# Side-chain changes in a nanobody designed against NIF3

The target was the bacterial NGG1p interacting factor NIF3.

Target sequence: MFVICFYVPKAKSAQVKEAMFQAGAGQIGLYSHCAFEVQGVGQFKPLTGSMPAIGQIDSLEYVEEVKVEMACQSEKIHEVISAMKAAHPYEEVAFHIIRSVDLSED

Starting nanobody, numbered sequentially along the chain: QVKLQQSGGGLVQPGGSLRLSCAASESISSDDLLGWYRQAPGNQRELVATILYGVDTDYADSVKGRFTISRDNAKNTVYLQMNNLEPGDTAVYYCNLFPIYHPDPDLSYWGQGTQVTVSS

Co-folded model of the target and the binder:
Amino acid sequence: MFVICFYVPKAKSAQVKEAMFQAGAGQIGLYSHCAFEVQGVGQFKPLTGSMPAIGQIDSLEYVEEVKVEMACQSEKIHEVISAMKAAHPYEEVAFHIIRSVDLSED
Amino acid sequence: QVKLQQSGGGLVQPGGSLRLSCAASESISSDDLLGWYRQAPGNQRELVATILYGVDTDYADSVKGRFTISRDNAKNTVYLQMNNLEPGDTAVYYCNLFPIYHPDPDLSYWGQGTQVTVSS
């Protein structure tokens, strides 16, 4: 099982989460639409050669965003990551995945 | 454009072993998710095994303890060692390379498929 961690502008969080839920993420036992999010302020400076959705090249930018975490079964990872990228407002999505260890499988 | 060339399938008796190979035409990143899938006639393609970061493996319950996924970075090759084969393992096996962090949401590479047949 994977845990997906991504960052998204607060105003776009619901649409990205919903796309990922429809692809099969956020299912834990008998619960669907499982996610955790933390509000915060992201920052970045676009470099020469980027095509930023917001901000200007070489200018430090601050955006209100959320960090979102979701569980995803391994067999759904292709569909879920594809859905996240397609729904995300940025060309370059800030995210990473972590494999969750099942300790009952000694 | 990555090309995946598969080899190593065939006909085997129950309890036998096979090793599938999948060679990439380009270097495989440690961040790429590599996997083996299989499809029996009349069924949907199903996940068999994945390897991430070269060491982090996961398996379908039906093959756990019998199959081993591995990779050889020097050869740009991923393997599936299949032991104690059962008739239910009969399928076409596909390797997959999924560049997780690539911005294209639809980018994925598939091998051509390798038939594995387990007959009594």

All structures, and every gain, loss or retention of binding, were computed rather than measured.

1. The change D104G, in CDR3 of the nanobody, was predicted to impair binding. Asp104 had only grazed target Lys85, yet the mutant could not be placed reliably on the target. So faint a contact does not explain the result, although glycine may have made the loop too flexible. The starting design remained the baseline.

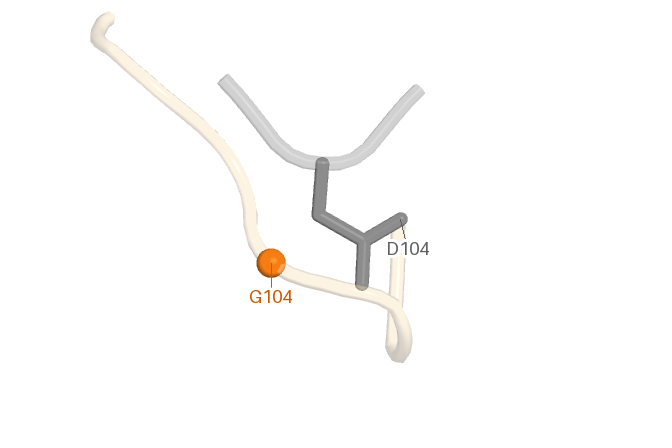
D104G overlaid on the baseline pose, with the old side chain gray and the new orange; target residues, blue in the close-ups, are too distant to be drawn here. Throughout, dashed lines are the polar contacts of just the one model drawn; a bond that most other predictions lack is treated as absent in the text.

2. A mutant combining D104K and P105K in CDR3 was a poorer predicted binder and was dropped. Pro105 had rested against Ser82, Lys85 and Ala86 of a target helix, with a backbone hydrogen bond to Ser82. No dependable binding pose emerged with the lysines, perhaps because they brought positive charge near Lys85 or removed proline's restraint on the loop.

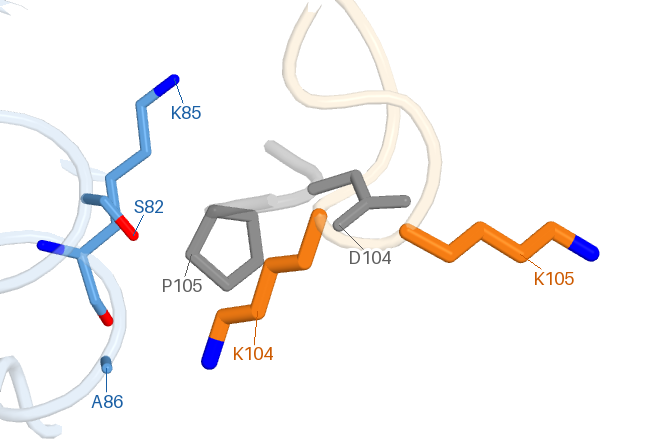
D104K and P105K overlaid on the baseline pose, beside target Ser82, Lys85 and Ala86.

3. The CDR3 change I100L was predicted to improve binding greatly, and this mutant became the baseline. Leucine kept the backbone hydrogen bond to target Lys85 and the packing against Ile97, but not the contact with Phe95. Elsewhere, nanobody Leu33, Tyr37 and Leu52 gained contacts with target Ile77, His78 and Phe2, respectively, while Tyr101 left target His96. Leucine branches farther from the backbone than isoleucine, which may have let the whole binding face settle more closely.

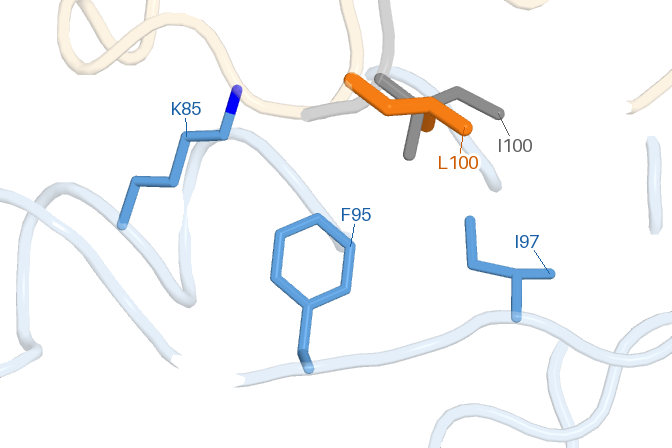
I100L with target Lys85, Phe95 and Ile97.

4. With L100I and H102S together, the nanobody was expected to be a much weaker binder, so Leu100 and His102 stayed. Both CDR3 positions kept their backbone bonds to target Lys85. Nanobody Tyr37 lost target His78, although Leu33 gained target Phe2 and Asp106 bonded to target Ser82. The return to isoleucine was a likely cause, given mutant 3, but serine may have contributed.

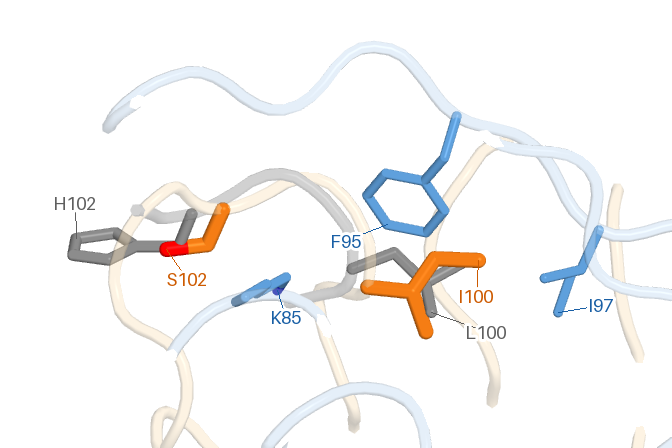
L100I and H102S with target Lys85, Phe95 and Ile97.

5. Pairing S30D in CDR1 with H102D in CDR3 gave a better predicted binder, which became the baseline. Position 30 had no lasting target contact before or after, and Asp102 made the same backbone bond to target Lys85 as histidine had. The contacts therefore did not explain the gain. A negative charge near that lysine could have helped, but no salt bridge appeared.

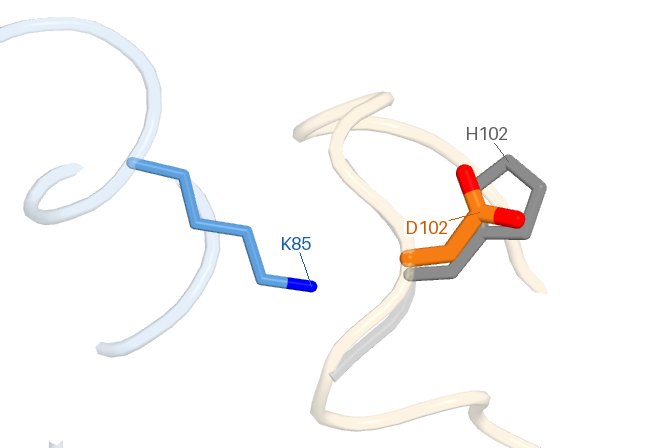
H102D beside target Lys85.

6. The changes Y53F in CDR2 and N96R in CDR3 were together predicted to impair binding severely, and neither was kept. Tyr53 had packed against target Ile97 and hydrogen-bonded to its backbone; phenylalanine, lacking the hydroxyl, scarcely reached it. Arg96 lay against target His78 without the hydrogen bond that asparagine had made. Nanobody Tyr101 also lost its bond to the backbone of target Phe95. New contacts from nanobody Leu33 and Asp58 apparently could not offset these losses.

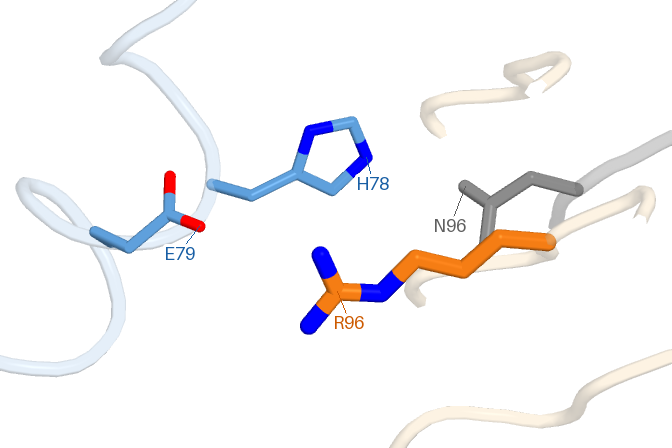
N96R near target His78 and Glu79.

7. The mutant carrying L33M in CDR1 and L52I in CDR2 was expected to be a stronger binder and was adopted as the baseline. Leu33 had touched target Ile77, whereas the longer, flexible methionine also reached His78. Ile52 retained leucine's hydrophobic contacts with target Phe2 and Ile97. Nearby, nanobody Thr50 gained packing on target Phe2, Thr57 bonded through its backbone to target Arg99, and Asp58 bonded to the backbone of target Met1. This closer fit apparently outweighed losses that included the salt bridge from nanobody Asp56 to Arg99, though neither change could be credited alone.

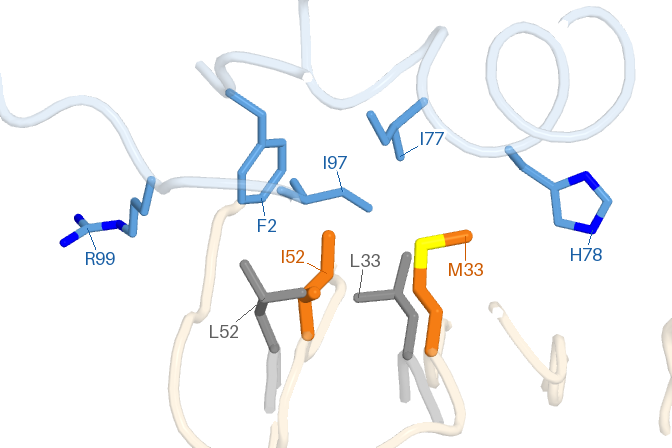
L33M and L52I with target Phe2, Ile77, His78, Ile97 and Arg99.

8. Introducing P99L and P105L into CDR3 was predicted to impair binding sharply, and the baseline stood. The backbones of Pro99 and Pro105 had bonded to target Lys85 and Ser82, respectively, but the mutant had no reliable pose. Leucine can make such bonds too, so the prolines may have mattered more for holding the loop in shape.

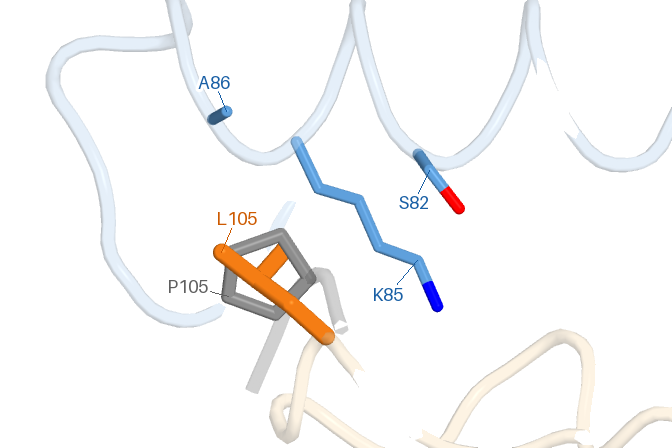
P105L near target Ser82, Lys85 and Ala86.

9. The CDR3 change F98Y left predicted binding essentially unchanged. Tyrosine preserved the ring's packing against target His78 and Ile81, and added packing and a hydrogen bond with Lys85. Nanobody Leu100 also gained target Phe95. The additions brought no clear benefit, possibly because a hydrogen bond at the surface largely replaces one to water. Phe98 was retained.

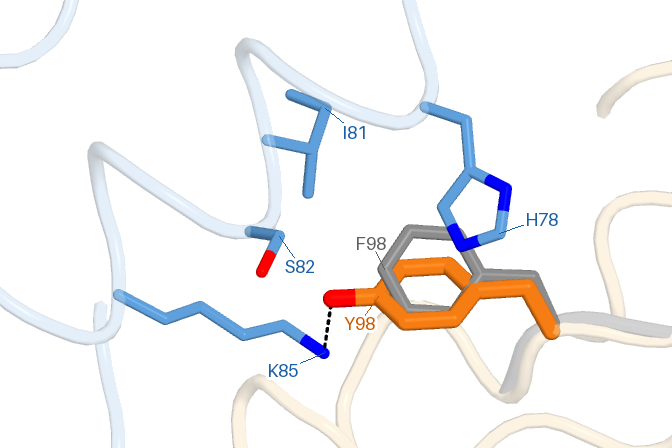
F98Y with target His78, Ile81, Ser82 and Lys85.

10. Together, Y101L and D102E in CDR3 made a poorer predicted binder, which was set aside. Tyr101 had packed on target Phe95 and hydrogen-bonded to its backbone, whereas leucine made no persistent contact. Glu102 preserved the backbone bond to target Lys85, and nanobody Leu100 picked up Phe95. Loss of the tyrosine seemed the likelier cause, although it was not tested separately.

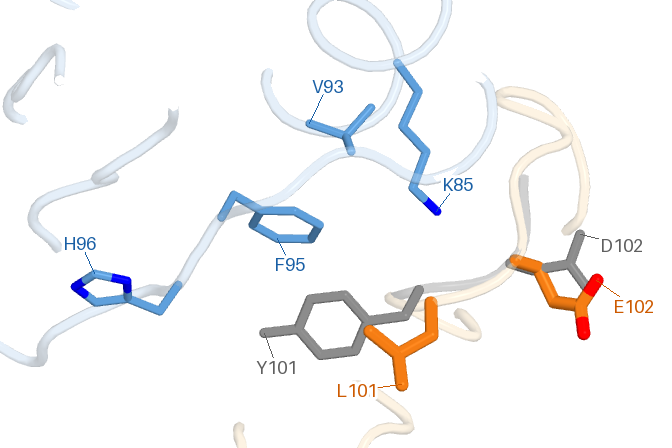
Y101L and D102E with target Lys85, Val93, Phe95 and His96.

11. A mutant with M33H and Y101L was expected to be a far weaker binder and was rejected. Its position on the target was uncertain. Besides giving up the tyrosine that had held target Phe95, it replaced the methionine against target Ile77 and His78 with a rigid, polar ring. Comparison with mutant 10 suggested that histidine added to the damage.

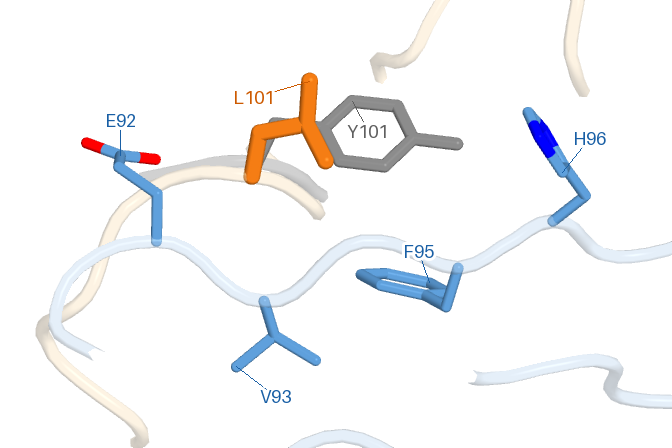
Y101L near target Glu92, Val93, Phe95 and His96.

12. On its own, F98Q was predicted to impair binding greatly, so phenylalanine stayed. Glutamine hydrogen-bonded to target Ser82 but lost the ring's packing on His78 and Ile81. Nanobody Met33 and Tyr37 gained contacts on that helix, while Leu47 and Ser108 lost contacts with it. Since tyrosine had been tolerated, position 98 appeared to need a broad aromatic surface more than a hydrogen bond.

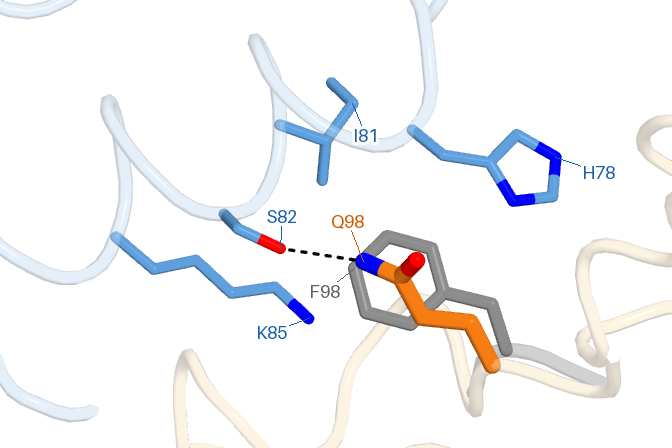
F98Q with target His78, Ile81, Ser82 and Lys85.

13. The combination of M33T and I52E was a much poorer predicted binder and was discarded. No convincing pose was found. Threonine was probably too short to span target Ile77 and His78 as methionine had, and glutamate would have put a charge against the hydrophobic target residues Phe2 and Ile97. Either could have been responsible.

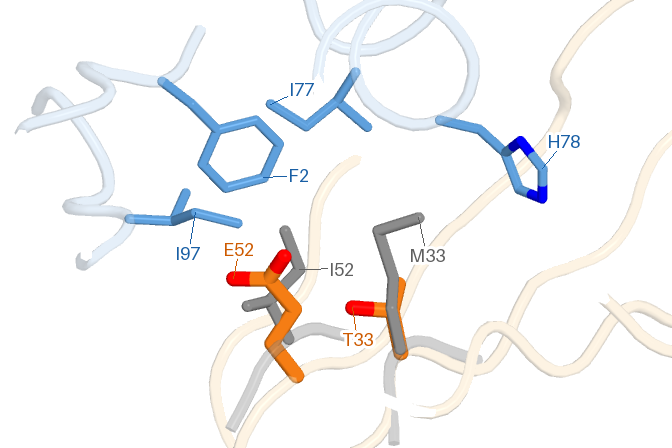
M33T and I52E overlaid on the baseline pose, with target Phe2, Ile77, His78 and Ile97.

14. The changes I52L in CDR2 and P103S in CDR3 were predicted to impair binding, leaving the baseline in place. Leu52 still packed on target Phe2 and Ile97, and Ser103, like proline, touched target Glu91. However, nanobody Met33, Thr50 and Asp58 lost the contacts with target His78, Phe2 and Met1 gained in mutant 7, while the Asp56 salt bridge returned. This reversal suggested that isoleucine supported the closer fit, although a loosened CDR3 could also have contributed.

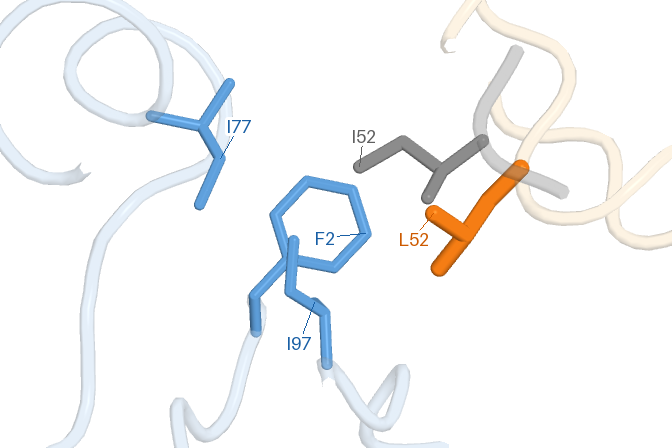
I52L with target Phe2, Ile77 and Ile97.

15. With M33Q and P99Q, the nanobody was expected to be a much weaker binder, and both changes were dropped. The mutant could not be positioned with confidence. Glutamine is about as long as methionine, but its polar amide may have suited target Ile77 poorly. Replacing Pro99 may also have unsettled the stretch of backbone that bonded to target Lys85.

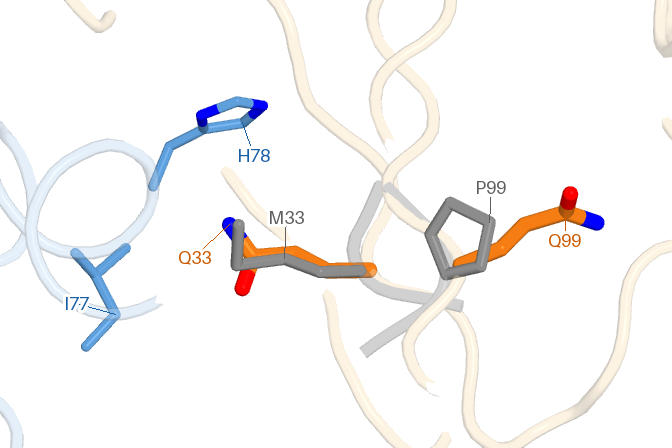
M33Q and P99Q overlaid on the baseline pose, with target Ile77 and His78.

16. The mutant bearing Y53F and P105K was a far poorer predicted binder and was not retained. It too lacked a trustworthy pose. It removed the hydroxyl that had bonded to the backbone of target Ile97 and put a positive charge where proline had packed on target Lys85 and Ala86. Each change had appeared in an earlier unfavorable pair, but neither had been tested alone.

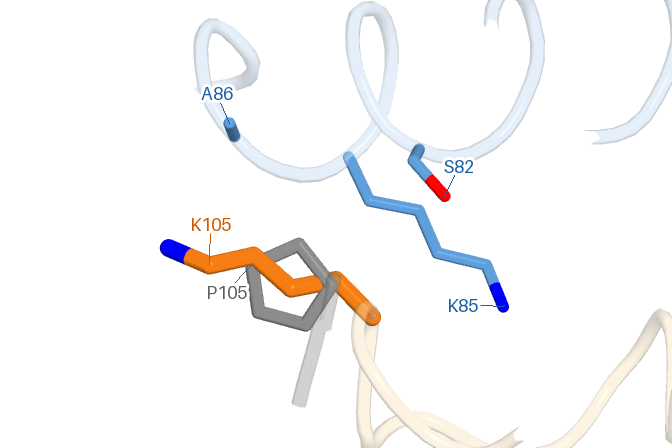
P105K near target Ser82, Lys85 and Ala86.

The best design was mutant 7, which carried S30D, L33M, L52I, I100L and H102D. It was a far better predicted binder than the starting nanobody, and its interface was modelled with confidence.

Final sequence: QVKLQQSGGGLVQPGGSLRLSCAASESISDDDMLGWYRQAPGNQRELVATIIYGVDTDYADSVKGRFTISRDNAKNTVYLQMNNLEPGDTAVYYCNLFPLYDPDPDLSYWGQGTQVTVSS

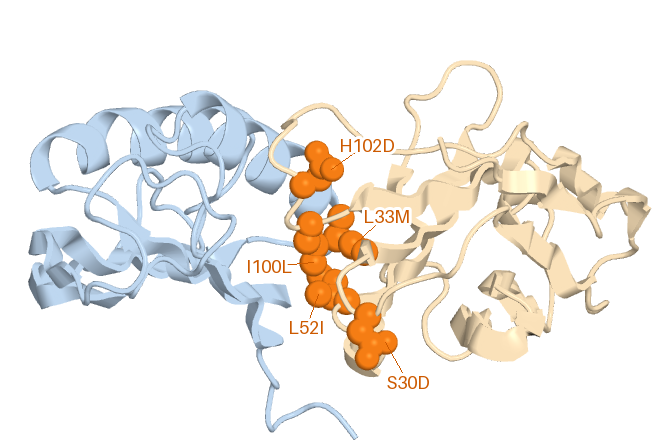
The final complex, with the target pale blue, the nanobody pale orange and the side chains that differ from the start shown as orange spheres.

The predictions favored a binder that covered both the target helix from Ser74 to Ala86 and the neighboring strands bearing Phe2, Phe95 and Ile97. Against the helix, they favored an aromatic ring at nanobody position 98, either phenylalanine or tyrosine, and a flexible hydrophobic methionine at 33. Against the strands, they favored leucine at 100 and, less certainly, isoleucine at 52, with tyrosines at 53 and 101 that both packed on the target and bonded to its backbone.

The nanobody backbone at 99, 100 and 102 held target Lys85, and the models favored keeping the CDR3 around it intact, including Asp104 and the prolines at 99, 103 and 105. Aspartates at 30 and 102 were favored as a pair, for reasons that remained unclear. The predictions argued against glutamine at 98, glycine at 104, polar or charged residues at 33 and 52, added positive charge at 96, 104 or 105, and replacement of either tyrosine. Only the first two of these warnings rested on single changes; the others were inferred from pairs.